The target, a DUF3284 domain-containing protein from Listeriaceae: MKITKKLAISQKECFDTIINSVLHDVKQTTGKKPLVQKLEGMKFKRKMANGSEAIMIITKCTPPEVYEFQTKTHVNTHTTRYTIENTSEHTCEVVYDETVEAKTAMARWNNILVGGILGFTRKKRITRTLAGIEAYIIQQHKELAAKIEKIKARPAYQTPRNTL

The starting design, a 78-residue minibinder: LVNKSDKAQMELLETLKKELAIARGKYAKSVAEKGADDPVTKKLKRQVQWLSMFVEKLDFASFHIYFLMFREDKMNNN

A model of the two together, with the target as the first chain:
């Protein structure tokens, strides 16, 4: 599954929002917030709803362009990649790519049938999540602009040399 | 966000978890009564494996969004 979406935010803003979310989850899982430069190669365990254990691995983290991770179970390897590229100074294009490699024939058929049933809903949900990143950053821009206007209205900001 | 579609998917996940637990119980009983090599027991094993993979697929869909940290519940819980 591959989703391409243009966002009215910069490459860096989009990437940083995704990575700040990842750092939050890593902190919640391990108790420590790592440096972004230390993310690539990190591994985590998670218990799945079917009772099995999955191993999650951050396979690529190349700021501000690429974030990729894998989720490995005993029957599947899931790979998720975000690729982000500036389209202007204030806009970017995000490519979300999600694949699954089955370890057995039964898992392959399950992925085809279940993926076909759920694929439309999942595509819509990921598209909403990307739009949510955009909306979040646009709101941050509005809040910053409001703070700047308050600073400009303060007497200490105005120049004392206005004696002409 | 499409709340009706997401709620239906979460309800399906919970239903399939219950069905998986039932199937595992039937499988365990069949192993005890008929042995692991019995054709009925082998059929139950395949049903458990299929349901387990179905549950994984739905769980991964939800889990993936949570791992990305723009989780709908965090955005909606403000």
């Amino acid at each position: 599954m591959k989703i391409t979406k243009k966002l009215a935010i910069s490459q860096k803003e989009c990437f940083d929002t995704i990575i700040n979310s990842v750092l939050h989850d890593v902190k919640q899982t391990t108790g420590k917030k790592p440096l972004v430069q230390k993310l690539e190669g990190m591994k985590f365990k998670r218990k799945m709803a079917n009772g099995s254990e999955a191993i999650m691995i951050i396979t690529k983290c190349t700021p501000p362009e690429v974030y990729e991770f894998q989720t490995k179970t005993h029957v599947n390897t899931h790979t998720t990649r975000y690729t982000i590229e500036n389209t202007s100074e204030h806009t970017c294009e995000v490519v979300y790519d999600e694949t699954v490699e089955a370890k057995t024939a039964m898992a392959r058929w399950n992925n085809i049938l279940v993926g076909g049933i759920l694929g439309f809903t999942r595509k819509k949900r990921i598209t909403r999540t990307l739009a949510g990143i955009e909306a979040y950053i646009i709101q941050q821009h509005k809040e910053l602009a409001a703070k700047i206007e308050k600073i400009k209205a303060r007497p200490a900001y105005q120049t004392p040399r206005n004696t002409l | 966000l499409v709340n009706k579609s997401d709620k239906a998917q979460m309800e399906l996940l919970e239903t399939l978890k219950k069905e998986l637990a039932i199937a595992r119980g039937k499988y365990a009983k069949s192993v005890a009564e008929k042995g692991a090599d019995d054709p009925v027991t082998k059929k139950l094993k395949r049903q458990v494996q299929w349901l387990s993979m179905f549950v994984e697929k739905l769980d991964f869909a939800s889990f993936h969004i949570y791992f990305l940290m723009f989780r709908e519940d965090k955005m909606n819980n403000n």

The site spanned target helices, strands and loops. The binder's second helix supplied most contacts, running from target Met106 and Asn110 past His78 toward Ile133, while its first helix reached target Ala49, Asn50 and Arg128. All structures and outcomes here were computed, not measured. Mutations always refer to the binder, and each variant was compared with the baseline, the best design up to that point.

The first variant combined p.Val2Ser and p.Phe60Leu. Val2 had no stable partner, and Phe60 lay against target Thr71, His78 and Glu98. Predicted affinity was about level, and the baseline stayed. Ser2 met target Arg128 and Leu60 exchanged target Glu98 for Met48, apparently with little net benefit.

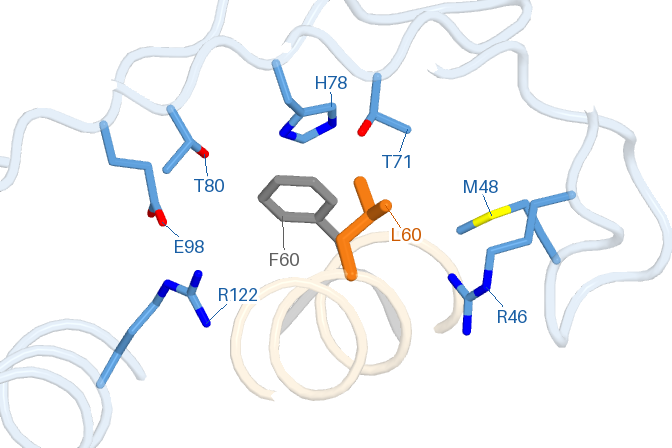
The p.Phe60Leu site, with the old side chain gray, the new one orange, and target residues including Met48, Thr71 and His78 blue. These views use one predicted model apiece and draw its polar contacts as dashes; some don't hold up in repeat predictions, and the text doesn't count them.

Next came p.Arg71Leu with p.Glu72Asp. Arg71 made no lasting contact, while Glu72 formed a salt bridge with target Arg128. When the pair was modeled, the complex was greatly stabilized, and both mutations entered the baseline. The binder shifted, Leu71 settled against target Gly132, Ile133 and Tyr136, and Asp72 had no steady partner. Binder Leu1 and Asn3 also gained hydrogen bonds to target Arg128. Leucine plausibly suited that largely nonpolar patch better than a charged arginine, though the mutations were not separated.

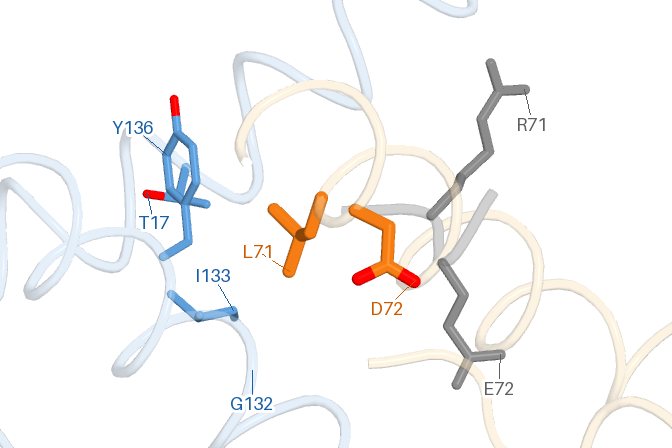
The p.Arg71Leu and p.Glu72Asp sites near target Gly132, Ile133 and Tyr136, with the old binder superposed on the new pose.

The mutation p.Lys57Asn replaced a lysine that hydrogen-bonded to target Asn111 and rested on Val114. The computed verdict on binding was strongly unfavorable, so lysine stayed. Asn57 bonded to target Asn76, Asn110 and Asn111, but the binder moved and its N-terminus lost target Arg128 and Gly132. The shorter side chain may have made its bonds at the expense of the wider fit.

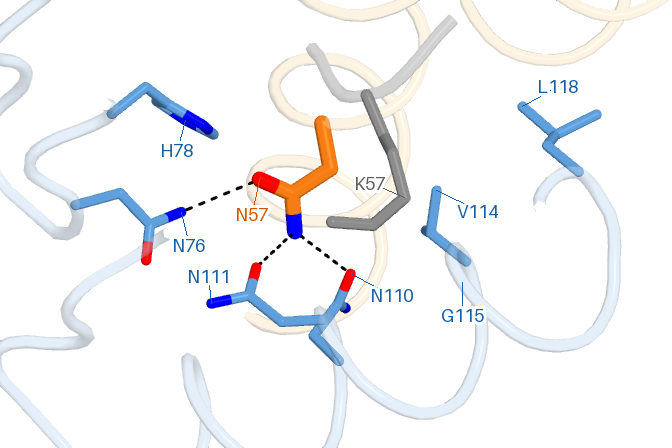
The p.Lys57Asn site with target Asn76, Asn110, Asn111 and Val114.

Another variant paired p.Ser52His with p.Phe54Ser. Binder Ser52 hydrogen-bonded to target Asn50, and Phe54 touched target Val114. The pair was predicted to be roughly affinity-neutral and was not kept. His52 preserved the bonds, while Ser54 found one to target Asn110, perhaps offsetting the lost ring.

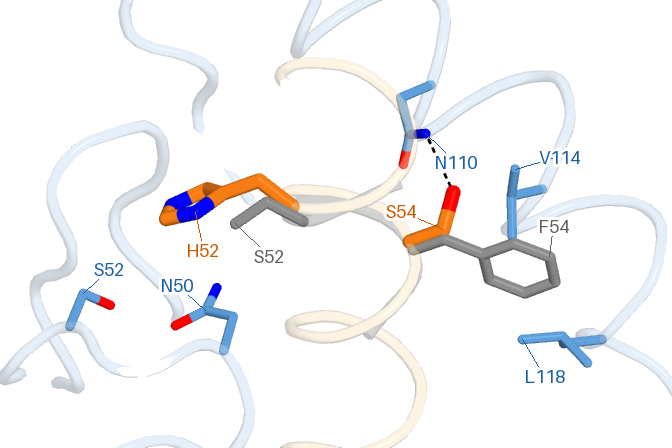
The p.Ser52His and p.Phe54Ser sites with target Asn50, Asn110 and Val114.

The mutations p.Asn3Tyr, p.Ile65Val and p.Leu68Tyr changed residues that contacted target Arg128, Arg125 and Thr129, respectively. So edited, the binder was expected to bind far less strongly, and the baseline held. Tyr3 moved to target Lys124, Val65 kept its partner, and Tyr68 only grazed target Thr129. The pose shifted and binder Asp6 lost its salt bridge to target Arg128. The tyrosines may have been too bulky, but no single mutation could be blamed.

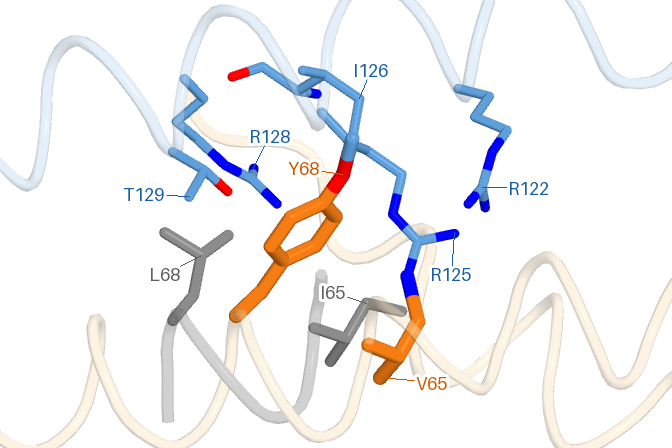
The p.Leu68Tyr and p.Ile65Val sites with target Arg125, Arg128 and Thr129.

Then p.Glu56Thr, p.Asp59Val and p.Phe70His were combined. Glu56 hydrogen-bonded to target Thr73, Asn76 and His78, Asp59 bonded to the backbone of target Ala49, and Phe70 lay on target Asn20, Ser21 and His24. Predicted binding deteriorated sharply, and the variant was dropped. The binder could not be placed reliably, leaving no new contacts to interpret. Removing the carboxylates, both good hydrogen-bond acceptors, was one possible cause.

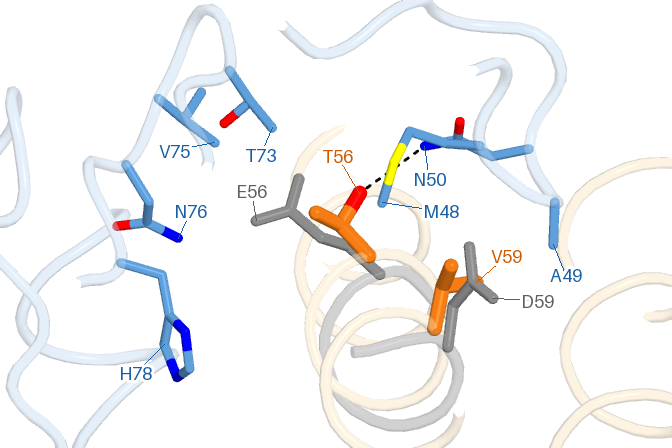
The p.Glu56Thr and p.Asp59Val sites with target Ala49, Thr73, Asn76 and His78.

With p.Phe60Ile, the ring beside target Thr71, His78 and Glu98 was replaced on its own. Predicted affinity went up, and Ile60 joined the baseline. It touched target Met48, Thr71 and His78, just as leucine had, so contacts alone did not explain the gain. Isoleucine's branching near the backbone may have fitted better, although leucine had been tested alongside another mutation.

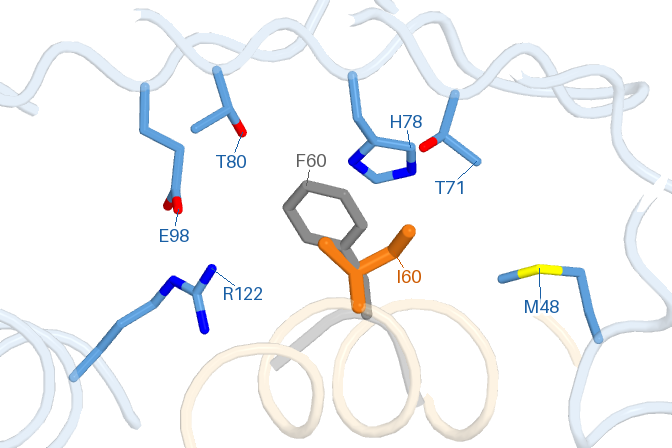
The p.Phe60Ile site with target Met48, Thr71 and His78.

The next variant carried p.Val55Leu, p.Glu56Asn and p.His64Ser. Val55 touched target Ala49 and Asn50, Glu56 held its polar network, and His64 bonded to target Tyr96 while touching Arg125, Ile126 and Thr129. The modeled complex was destabilized, and the baseline remained. Leu55 kept the same partners, but Asn56 left the network for target Met48 and Asn50, and Ser64 retained only target Arg125. Lost reach at either position could account for the decline.

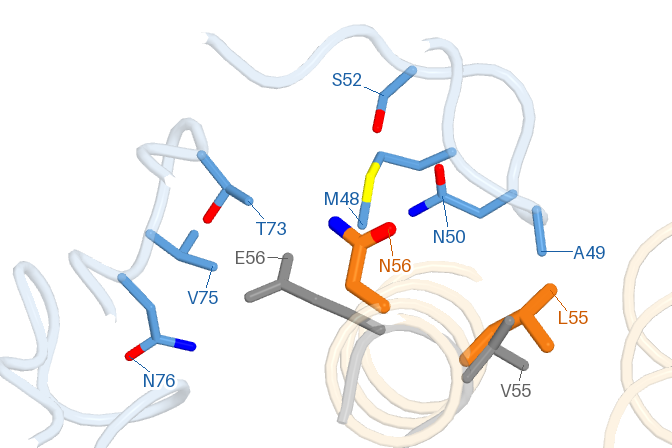
The p.Glu56Asn and p.Val55Leu sites with target Met48, Ala49, Asn50, Thr73 and Asn76.

In p.Leu71Val, the original leucine rested on target Gly132 and Tyr136. The predicted effect on binding was highly unfavorable, and leucine was retained. Val71 reached only target Tyr136, and the binder's N-terminal contacts with target Arg128 and Gly132 disappeared. Nonpolar character alone seemed insufficient here without leucine's length.

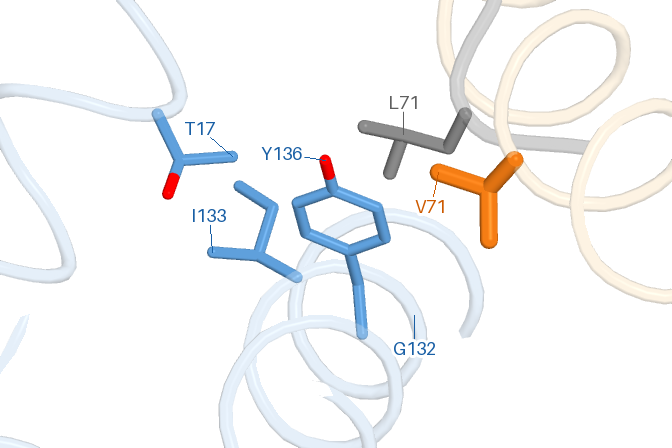
The p.Leu71Val site with target Gly132, Ile133 and Tyr136.

One helical turn along, p.Met75Tyr replaced a methionine lying against target Tyr136 and Gln139. It was computed to be strongly affinity-reducing and was set aside. Tyr75 merely brushed target Tyr136, while binder Leu1 and His64 also lost contacts. A rigid ring probably could not follow the surface as flexible methionine did.

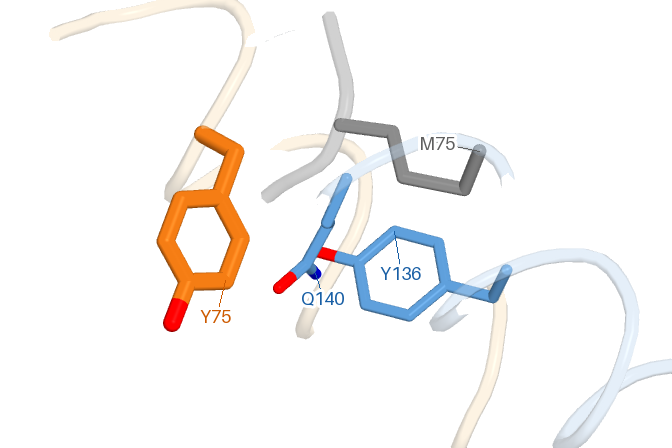
The p.Met75Tyr site near target Tyr136 and Gln140, with the old binder superposed on the new pose.

The pair p.Met53Asn and p.Asp59Trp followed. Met53 touched target Val75, Met106, Ala107 and Asn110, and Asp59 now had a salt bridge to target Arg46 besides its bond to Ala49. This binder was expected to bind about as strongly, leaving the baseline unchanged. Asn53 hydrogen-bonded to target Asn76, Asn110 and Asn111, while Trp59 spread across target Arg46, Met48, Ala49, Ala54 and Thr71. Both exchanges may have been tolerated, or their effects may have canceled.

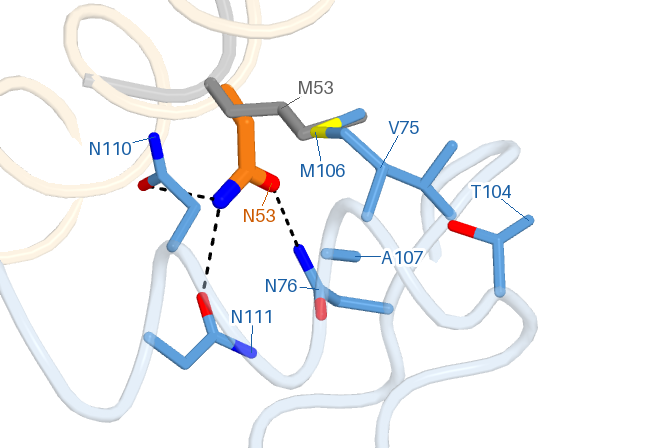
The p.Met53Asn site with target Asn76, Met106, Asn110 and Asn111.

Another combination was p.Leu13Trp, p.Asp59Ile and p.Asn78Arg. Leu13 and Asn78 only skimmed target Ala49 and Glu143, respectively, while Asp59 made the bonds just described. Binding was predicted to deteriorate greatly, and none was kept. Trp13 pressed against target Ala49 and Arg78 formed a salt bridge with target Glu143, but Ile59 lacked aspartate's polar bonds. It may have offered too little surface in exchange, unlike tryptophan, though its effect was not isolated.

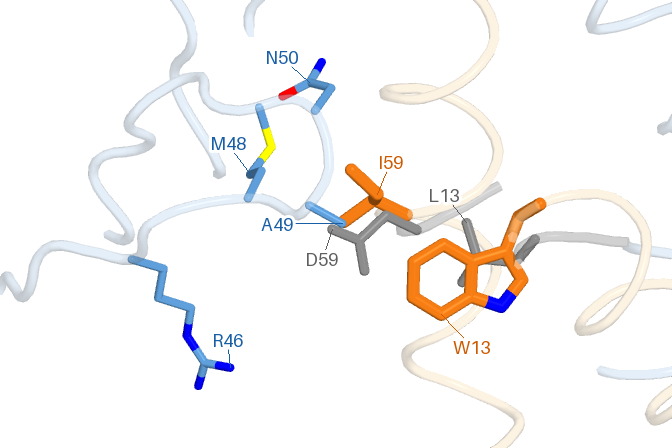
The p.Asp59Ile and p.Leu13Trp sites with target Arg46, Met48, Ala49 and Asn50.

The single mutation p.Phe70Trp enlarged the ring facing target Asn20, Ser21 and His24. Predicted affinity was essentially flat, so the baseline stood. Trp70 had the same partners, suggesting that the extra area added little.

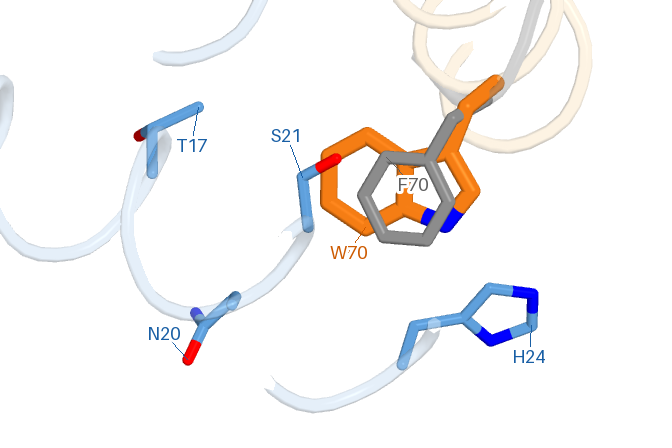
The p.Phe70Trp site with target Asn20, Ser21 and His24.

Then p.Phe70Trp was combined with p.Phe54Thr and p.His64Met. Phe54 had rested on target Val114, and His64 had bonded to target Tyr96. In the model the complex was stabilized, and all three entered the baseline. Thr54 hydrogen-bonded to target Asn110, Met64 lay against target Tyr96, Arg125 and Thr129, and Trp70 kept the ring's partners. Tryptophan alone had been neutral, as had the variant in which Ser54 made the same bond, so Met64 was a plausible but unproven contributor.

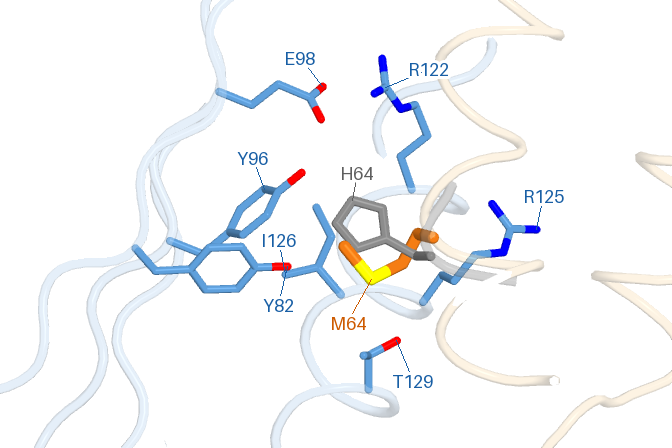
The p.His64Met site with target Tyr96, Arg125 and Thr129.

The mutations p.Asp6Ser, p.Gln49Trp and p.Trp70Tyr came together. Asp6 formed salt bridges with target Arg125 and Arg128, Gln49 touched target Met106, and Trp70 covered target Asn20, Ser21 and His24. The computed verdict was strongly unfavorable, and the baseline was kept. Trp49 added target Ala107, but Tyr70 lost target Asn20 and Ser6 scarcely reached target Arg125. Losing the negative charge beside the arginines was a likely cause, although it was not tested alone.

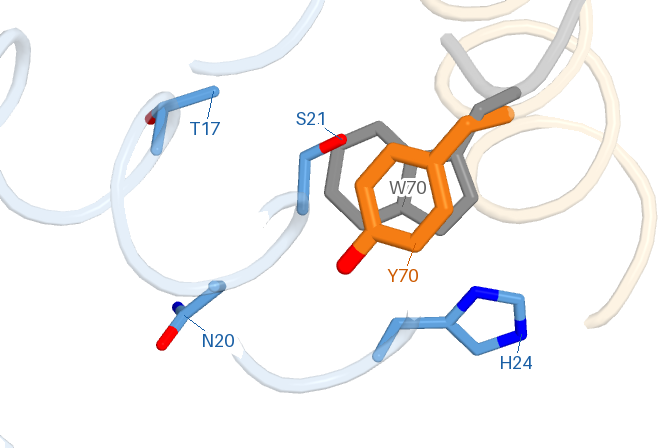
The p.Trp70Tyr site with target Asn20, Ser21 and His24.

The best design carried p.Phe54Thr, p.Phe60Ile, p.His64Met, p.Phe70Trp, p.Arg71Leu and p.Glu72Asp. It ranked far above the start and had a confidently predicted interface.

Its sequence: LVNKSDKAQMELLETLKKELAIARGKYAKSVAEKGADDPVTKKLKRQVQWLSMTVEKLDIASFMIYFLMWLDDKMNNN

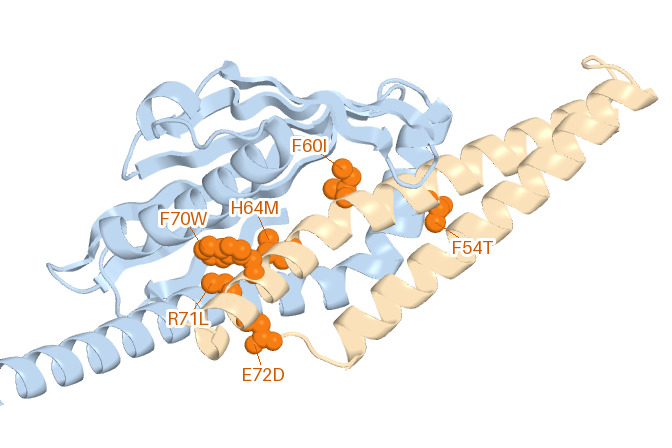
The final complex, with the target pale blue, the binder pale orange and side chains differing from the start as orange spheres.

For this target, the predictions favored a helix with well-fitted nonpolar side chains: Leu71 and Met75 beside target Tyr136, Ile60 beside target Met48, and possibly Met64 beside target Tyr96. They also favored keeping binder Lys57 and, on evidence from combined mutations, Glu56 in its hydrogen-bond network and Asp6 against the target arginines. Binder position 70 accepted phenylalanine or tryptophan, and position 54 accepted small hydroxyl side chains in the combinations tried. The predictions disfavored shortening binder residues 57 or 71, tyrosine at 75 and, less certainly, valine or isoleucine at 59. Several of the poorest variants also loosened the binder's N-terminus from target Arg128, suggesting that a new local contact was worth little unless the rest of the interface stayed in place.